The target is an HU family DNA-binding protein from a Phycisphaerae bacterium.

Target sequence: MIRTKNDIIKQLTERHDLDSARARRVVTEVLNGIVEATLEHGRIEIRRFGTFKVCRRASRVARNPRTNEPLRLPPRYVLTFEPSERVSNKVSQRFPSPEPMTAIQEYSYASSE

Starting binder sequence: SNSLASWPKKYLTLLNALAALYALVWALSPSEEERKEAEEFGEDLVESLAKTVGIKDKEEVRRAMRERYEEFYRELTGQ

Co-folded model of the target and the binder:
Amino acid sequence: MIRTKNDIIKQLTERHDLDSARARRVVTEVLNGIVEATLEHGRIEIRRFGTFKVCRRASRVARNPRTNEPLRLPPRYVLTFEPSERVSNKVSQRFPSPEPMTAIQEYSYASSE
Amino acid sequence: SNSLASWPKKYLTLLNALAALYALVWALSPSEEERKEAEEFGEDLVESLAKTVGIKDKEEVRRAMRERYEEFYRELTGQ
């Protein structure tokens, strides 16, 4: 199960003697504000944490199986997050080596289907 | 309050978000060591905000940040 904003609020209220409703409002302001600011400015760097960016994903090309003609799927904008080097190092320390991924299907650059 | 009225609206969203974030970090940083790290983070936020809005005078950015941070910190702590 994904741990979310409520998990953060619990930590704030338990560790720091903060009211749950107040903590919820401030946490919500942070999260919503970062999203809206990223939409307004395209890129927001928060040092020591990471960078939020609106990125254009290129159109995906697939082939029409009957004609073998390329089919262009439309591009889209997505919100991305790139962790800072400090955060990335923390991940590497907690998870020092991933297991090889089971090769079921390639989704990363799929031009089929 | 009124000092922020001179800021373009498009920058107020970022200012408020970063000030609220700083208030959270400060509330989570009760020890002297944690407060030192929080102060460094606060300067990082000022730098990030100044770069985004294109304001060279970092003291102006700090002042705006402090005004909003104090409001959020009072809301967060209830007193």

All structures and binding effects described here are predicted by computation, and none has been measured.

The first mutant carries Glu37Arg, and its predicted binding ties with that of the starting design, which serves as the initial template. Position 37 lies in the binder's second helix, where neither glutamate nor arginine keeps steady contact with the target. This probably explains why a full reversal of charge makes so little difference. The template is unchanged.

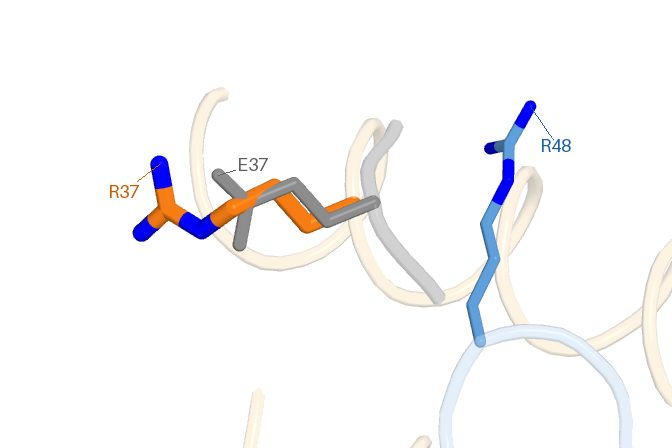
Binder mutation Glu37Arg with target Arg48, showing the old side chain in gray, the new one in orange and the target residue in blue. Each close-up shows one of several predicted models, with close polar atoms joined by dashes; only those that persist from model to model count as bonds in the text.

According to the prediction, the Leu24Phe/Lys51Asp mutant binds worse than the template. In the binder's first helix, Leu24 rests against target Val26 and Val27, whereas phenylalanine keeps Val27 but exchanges Val26 for Leu12. In the second helix, Lys51 sits near the like charge of target Arg43, and aspartate removes that pairing without finding a steady partner. Either the altered packing or the new charge could be responsible, and neither mutation is kept.

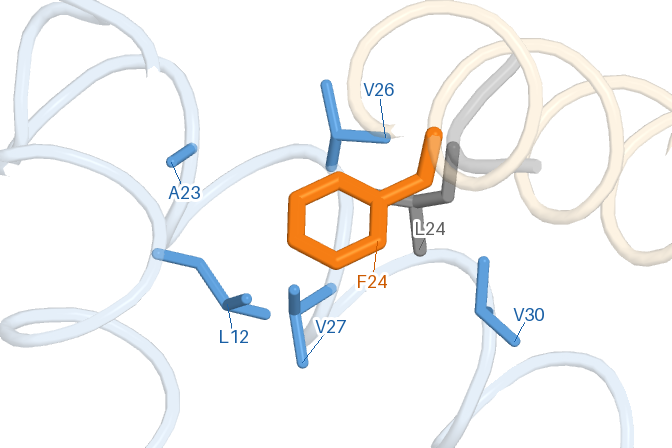
Binder mutation Leu24Phe with target Leu12, Ala23, Val26, Val27 and Val30.

For the Asn16Lys/Glu47Arg mutant, we would expect weaker binding than the template's. Position 16, in the binder's first helix, only grazes target Glu29 with either side chain. Binder Glu47, in the second helix, lies against target Arg47, so an arginine here brings positive charges together. Binder Thr13 also loses its contacts with target Glu36 and Ala37. Repulsion is a plausible cause, although the mutations are not tested separately, and both are discarded.

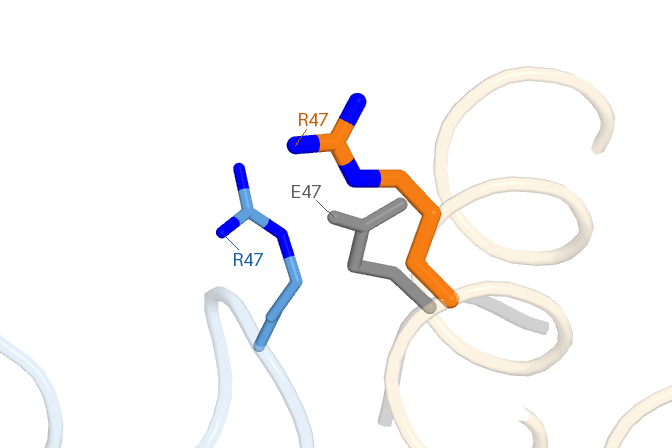
Binder mutation Glu47Arg with target Arg47.

Introduced into the template, Lys51Thr leaves computed binding essentially unaltered. The short, neutral threonine takes a positive charge away from the neighborhood of target Arg43 but makes no lasting contact of its own. The apparent repulsion may therefore cost little, or its relief may be offset by the loss of something else that lysine provides. Lys51 stays in the template.

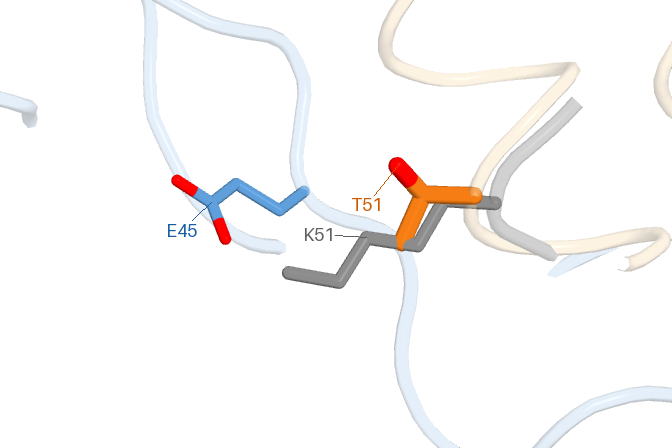
Binder mutation Lys51Thr with target Glu45.

Comparing Ala20Trp/Leu45Asn with the template gives the template a large advantage in predicted binding. Ala20, in the binder's first helix, sits against target Glu29, while Leu45, in the second, only brushes target Ile46. The mutant cannot be placed reliably on the target, so its contacts are unknown. Tryptophan may be too bulky for the space that alanine occupies, or the polar asparagine may disturb packing between the binder's helices. Neither is retained.

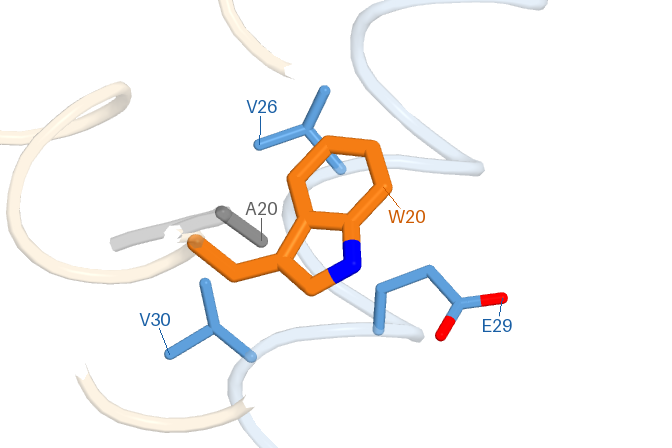
Binder mutation Ala20Trp with target Val26, Glu29 and Val30.

The prediction has the Leu28Ala mutant binding better than the template. Near the end of the binder's first helix, leucine contacts target Leu12 and His16, and alanine keeps only His16. Toward the other end of that helix, binder Lys10 gains a contact with target Glu40. The helix may settle somewhat differently along the target, though the local contacts alone do not explain the gain. This mutant becomes the template.

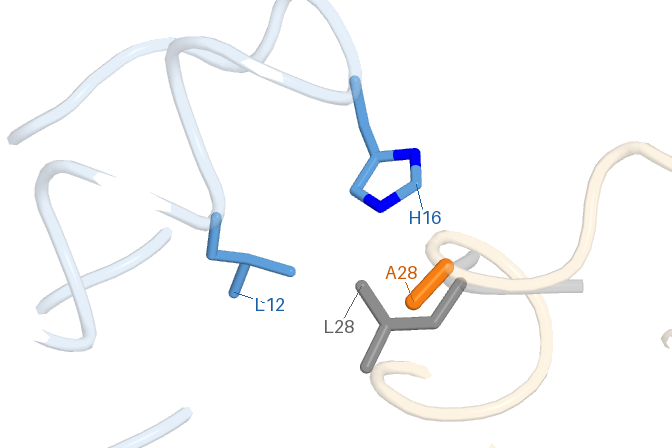
Binder mutation Leu28Ala with target Leu12 and His16.

With Tyr11Asp/Thr13Ile, binding is expected to be stronger than the template's. Both positions lie early in the binder's first helix. Where tyrosine leans on target His41, aspartate forms a hydrogen bond to it. Isoleucine meets the same target residues as threonine (Gly33, Glu36 and Ala37), and its nonpolar surface may better suit the patch formed by the glycine and alanine. In addition, binder Lys10 now lies against target His41, and binder Ser48 gains a hydrogen bond to the backbone of target Arg47. The benefit cannot be assigned to either mutation alone, and both join Leu28Ala in the template.

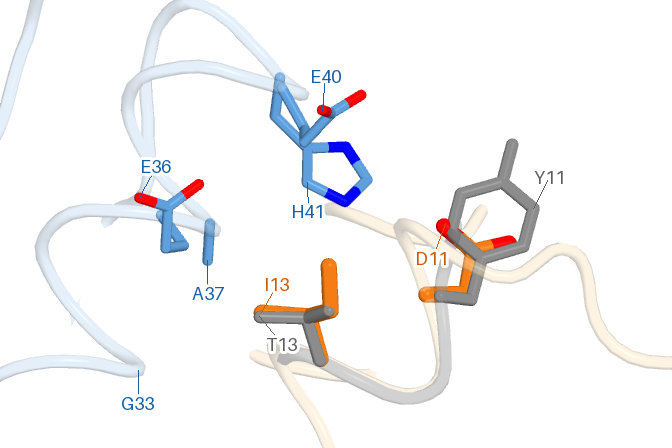
Binder mutations Tyr11Asp and Thr13Ile with target Gly33, Glu36, Ala37, Glu40 and His41.

Placed in this template, Ala5Ser/Leu12Ile has no appreciable effect on modelled binding. Binder position 5 lies in the loop preceding the first helix, and position 12 within that helix. Neither engages the target steadily before or after mutation, so these modest substitutions presumably leave the interface undisturbed. They are not carried forward.

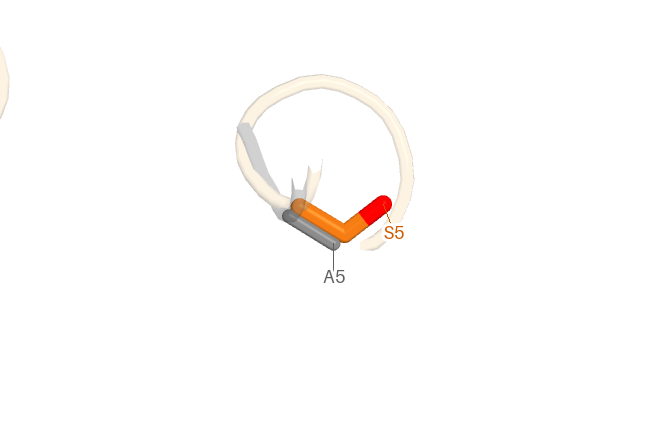
Binder mutation Ala5Ser, with no target residue near enough to be drawn.

Between the Glu75Ile mutant and the template, predicted binding is a tie. In the binder's third helix, Glu75 forms a salt bridge with target Arg25, makes a backbone hydrogen bond to target Arg22 and touches target Val26. Isoleucine merely rests against Arg25. The polar interactions thus seem dispensable, perhaps because water competes for them or because nonpolar contact with the arginine's long side chain compensates. The template keeps Glu75.

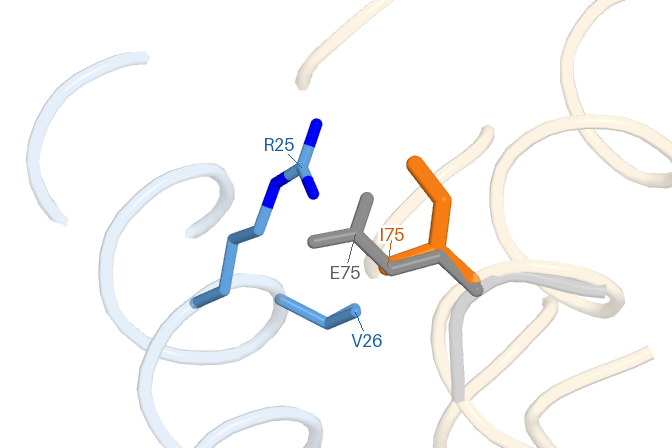
Binder mutation Glu75Ile with target Arg25 and Val26.

By the prediction, the Leu24Trp mutant binds much as the template does. Leucine contacts target Val26 and Val27, while the larger indole ring leaves Val26 and spreads across target Ile8, Leu12, Val27 and Val30. Binder Ala17 and Pro30 pick up target Ile34 and His16, respectively, but binder Glu75 loses target Val26. This hydrophobic region evidently has room for a large ring, yet the gains and losses appear to cancel. Leu24 is retained.

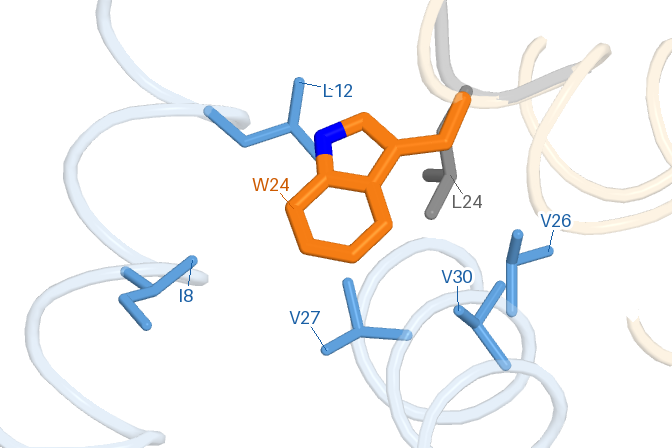
Binder mutation Leu24Trp with target Ile8, Leu12, Val26, Val27 and Val30.

For Ala17Asp/Lys51Asp, we would expect binding far weaker than the template's. Ala17, in the binder's first helix, fits against target Gly33. Aspartate also reaches target Ile34 and hydrogen-bonds to its backbone, but probably pays heavily for burying a charge there. Binder Lys51, which in the current template forms a salt bridge with target Glu45, gives way to an aspartate that only skims target Arg47. Contacts shift elsewhere too, with binder Ala20, Leu24 and Leu76 losing target Glu29, Val26 and Leu18, respectively. Lys51Asp has now appeared in two unfavorable pairs and may share the blame. The template stands.

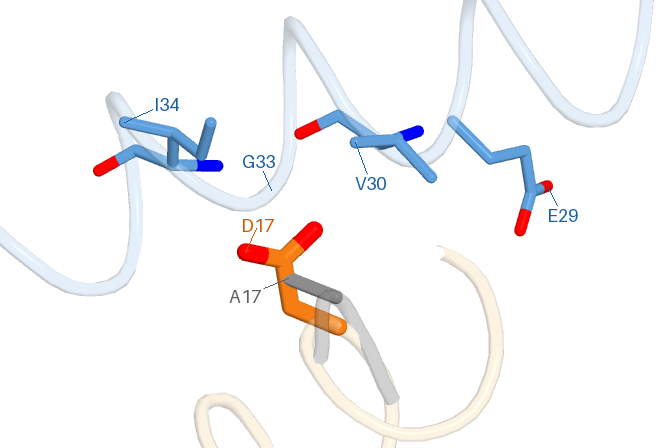
Binder mutation Ala17Asp with target Glu29, Val30, Gly33 and Ile34.

Swapped into the template, Leu45Asp/Glu75Lys severely impairs predicted binding. Binder position 45 trades a marginal contact with target Ile46 for equally marginal ones with Glu45 and Arg47. Lysine at binder position 75 loses the salt bridge to target Arg25 and scarcely reaches Arg22 and Val26. The first helix also rearranges its contacts, with binder Leu18 moving from target Ile46 to Ile44. Since Glu75Ile gives up the same salt bridge without penalty, likelier causes are a positive charge near the target's arginines or an aspartate disrupting the binder's own packing. Both mutations are dropped.

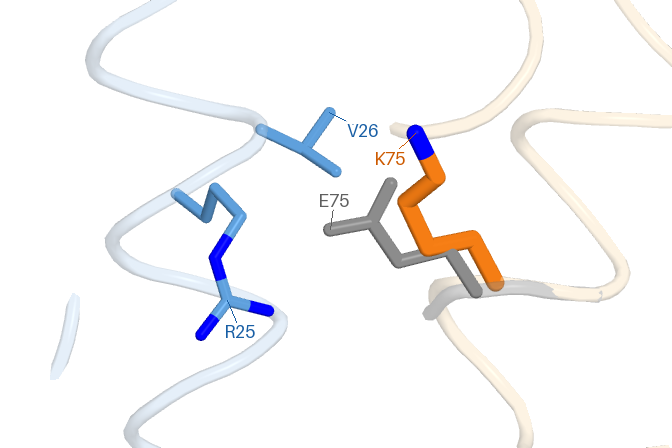
Binder mutation Glu75Lys with target Arg25 and Val26.

Set against the template, Ala28Arg comes out even in computed binding. Arginine keeps the contact with target His16 and restores the one with target Leu12 that the original leucine made. Small size alone therefore cannot explain alanine's earlier advantage. A flexible side chain with a polar tip may be accommodated more easily here than the branched leucine. Ala28 remains in the template.

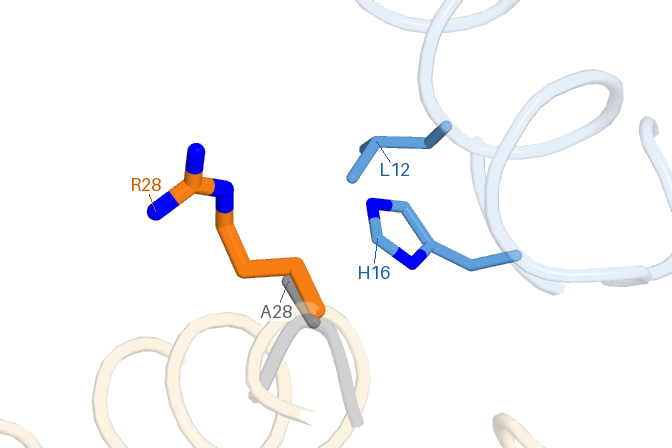
Binder mutation Ala28Arg with target Leu12 and His16.

The Leu21Ala/Asp44Phe mutant is predicted to bind less well than the template. In the binder's first helix, alanine still touches target Val30 but offers less hydrophobic surface than leucine. In the second, phenylalanine stays against target Arg47 and Arg48 but cannot form the salt bridges that aspartate makes with them. Each position keeps its neighbors while losing some chemical complementarity, so either could account for the decline. Neither mutation is adopted.

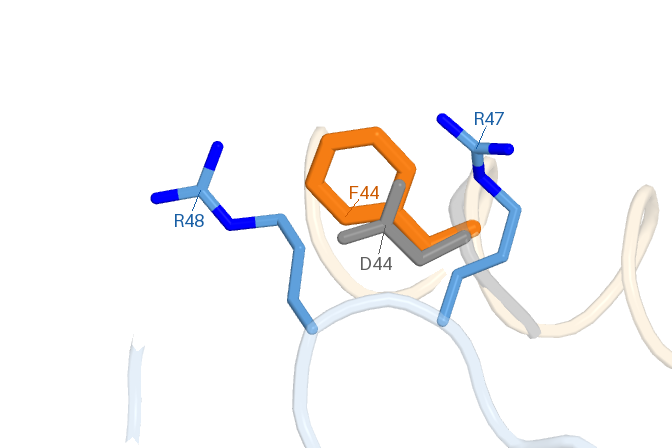
Binder mutation Asp44Phe with target Arg47 and Arg48.

For the Asp11Gly mutant, expected binding is weaker than the template's. Glycine loses the hydrogen bond to target His41 and makes only glancing contact with it. Because this mutation is made alone, it indicates that binder Asp11 contributes something glycine cannot, whether the hydrogen bond itself or a steadier first helix. The aspartate is kept.

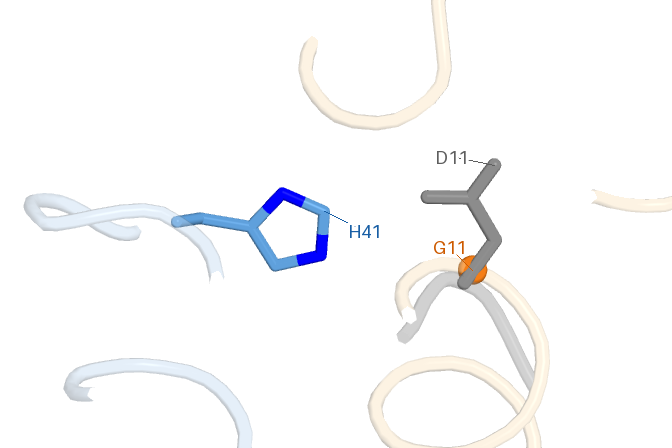
Binder mutation Asp11Gly with target His41.

Built into the template, Glu47Pro/Leu76Val greatly reduces modelled binding. Proline remains beside target Arg47 but forfeits glutamate's salt bridge to it and, lacking an amide hydrogen, may distort the binder's second helix. In the third helix, Leu76 nestles among target Leu18, Ala23 and Val26, and the shorter valine no longer reaches Ala23. These effects cannot be separated, and the template is unchanged.

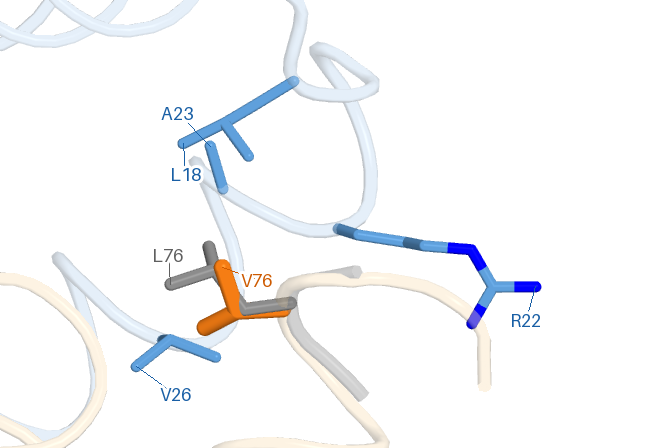
Binder mutation Leu76Val with target Leu18, Arg22, Ala23 and Val26.

When Ala28Pro/Pro30Gly is weighed against the template, the predicted advantage lies with the template. Proline at binder position 28 contacts target His16 as alanine does, while glycine in the following loop loses only a faint contact with the same histidine. The contacts thus explain little. Proline may strain the end of the first helix, or glycine may loosen the loop. Both mutations are set aside.

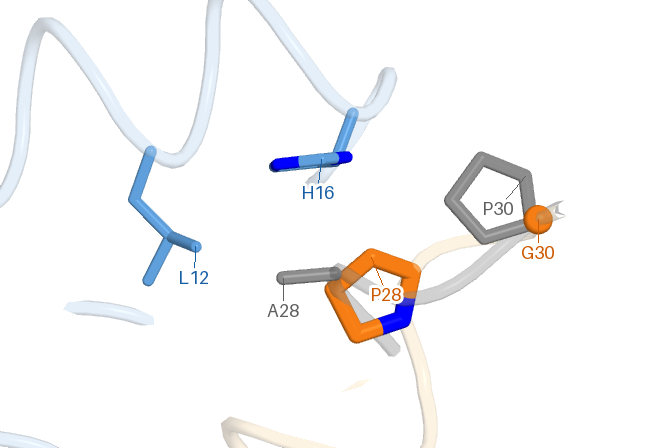
Binder mutations Ala28Pro and Pro30Gly with target Leu12 and His16.

According to the prediction, the Leu21Ile/Leu76Lys mutant binds far worse than the template. Binder Leu21 ordinarily meets target Val30, and binder Leu76 covers target Leu18, Ala23 and Val26, but no dependable arrangement of the mutant complex emerges for comparison. Lysine would bring a charge to a hydrophobic patch, and the β-branched isoleucine might fit its helical site less well than leucine. Neither explanation is tested in isolation, and neither mutation is kept.

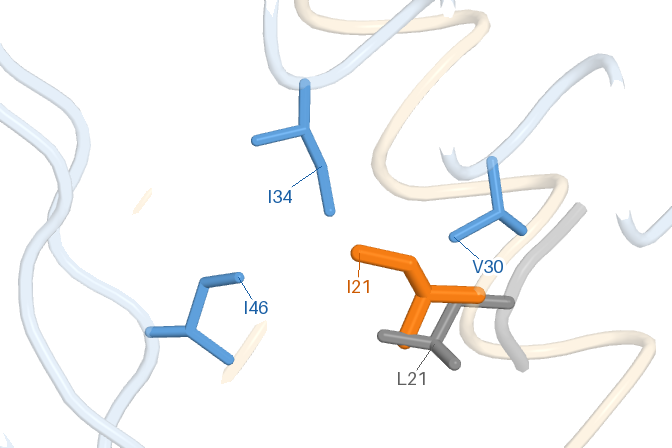
Binder mutation Leu21Ile with target Val30, Ile34 and Ile46.

The best design overall carries Tyr11Asp, Thr13Ile and Leu28Ala. It is predicted to bind far better than the starting design, and its interface is modelled with confidence.

Final binder sequence: SNSLASWPKKDLILLNALAALYALVWAASPSEEERKEAEEFGEDLVESLAKTVGIKDKEEVRRAMRERYEEFYRELTGQ

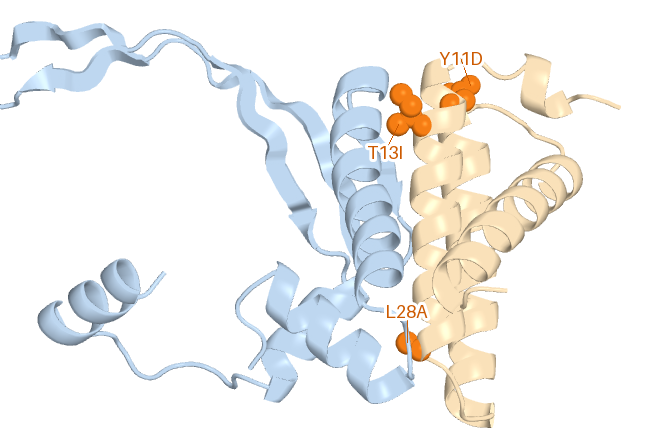
The final complex, with the target in pale blue, the binder in pale orange and the side chains that differ from the starting design as orange spheres.

Taken together, the predictions favor a binder whose first helix presents a largely nonpolar face to this target. Binder Ile13, Leu14, Leu18, Leu21 and Leu24 cover a surface that includes target Val26, Val27, Val30, Ala37, Ile44 and Ile46, while the small Ala17 and Ala20 fit against target Gly33 and Glu29. At one end of this helix, the favored combination is Ile13 with an Asp11 that hydrogen-bonds to target His41. At the other, alanine or arginine is preferred to leucine at position 28, beside target His16. The second helix supplies the acidic Asp44 and Glu47 for the basic patch of target Arg47 and Arg48, along with Ser48 for hydrogen bonds to the target backbone. The third places Leu76 on the hydrophobic patch around target Leu18 and Ala23.

The predictions tolerate, without rewarding, tryptophan at binder position 24, threonine at 51, isoleucine at 75 and the substitutions tried away from the interface. They disfavor glycine at binder position 11. On the less certain evidence of paired mutations, they also argue against a charge at 17 or 76, bulk at 20, a polar residue at 45, shortening or reshaping the leucines at 21 and 76, removing the acids at 44 and 47, reversing the charge at 51 or 75, and placing proline within the binder's helices.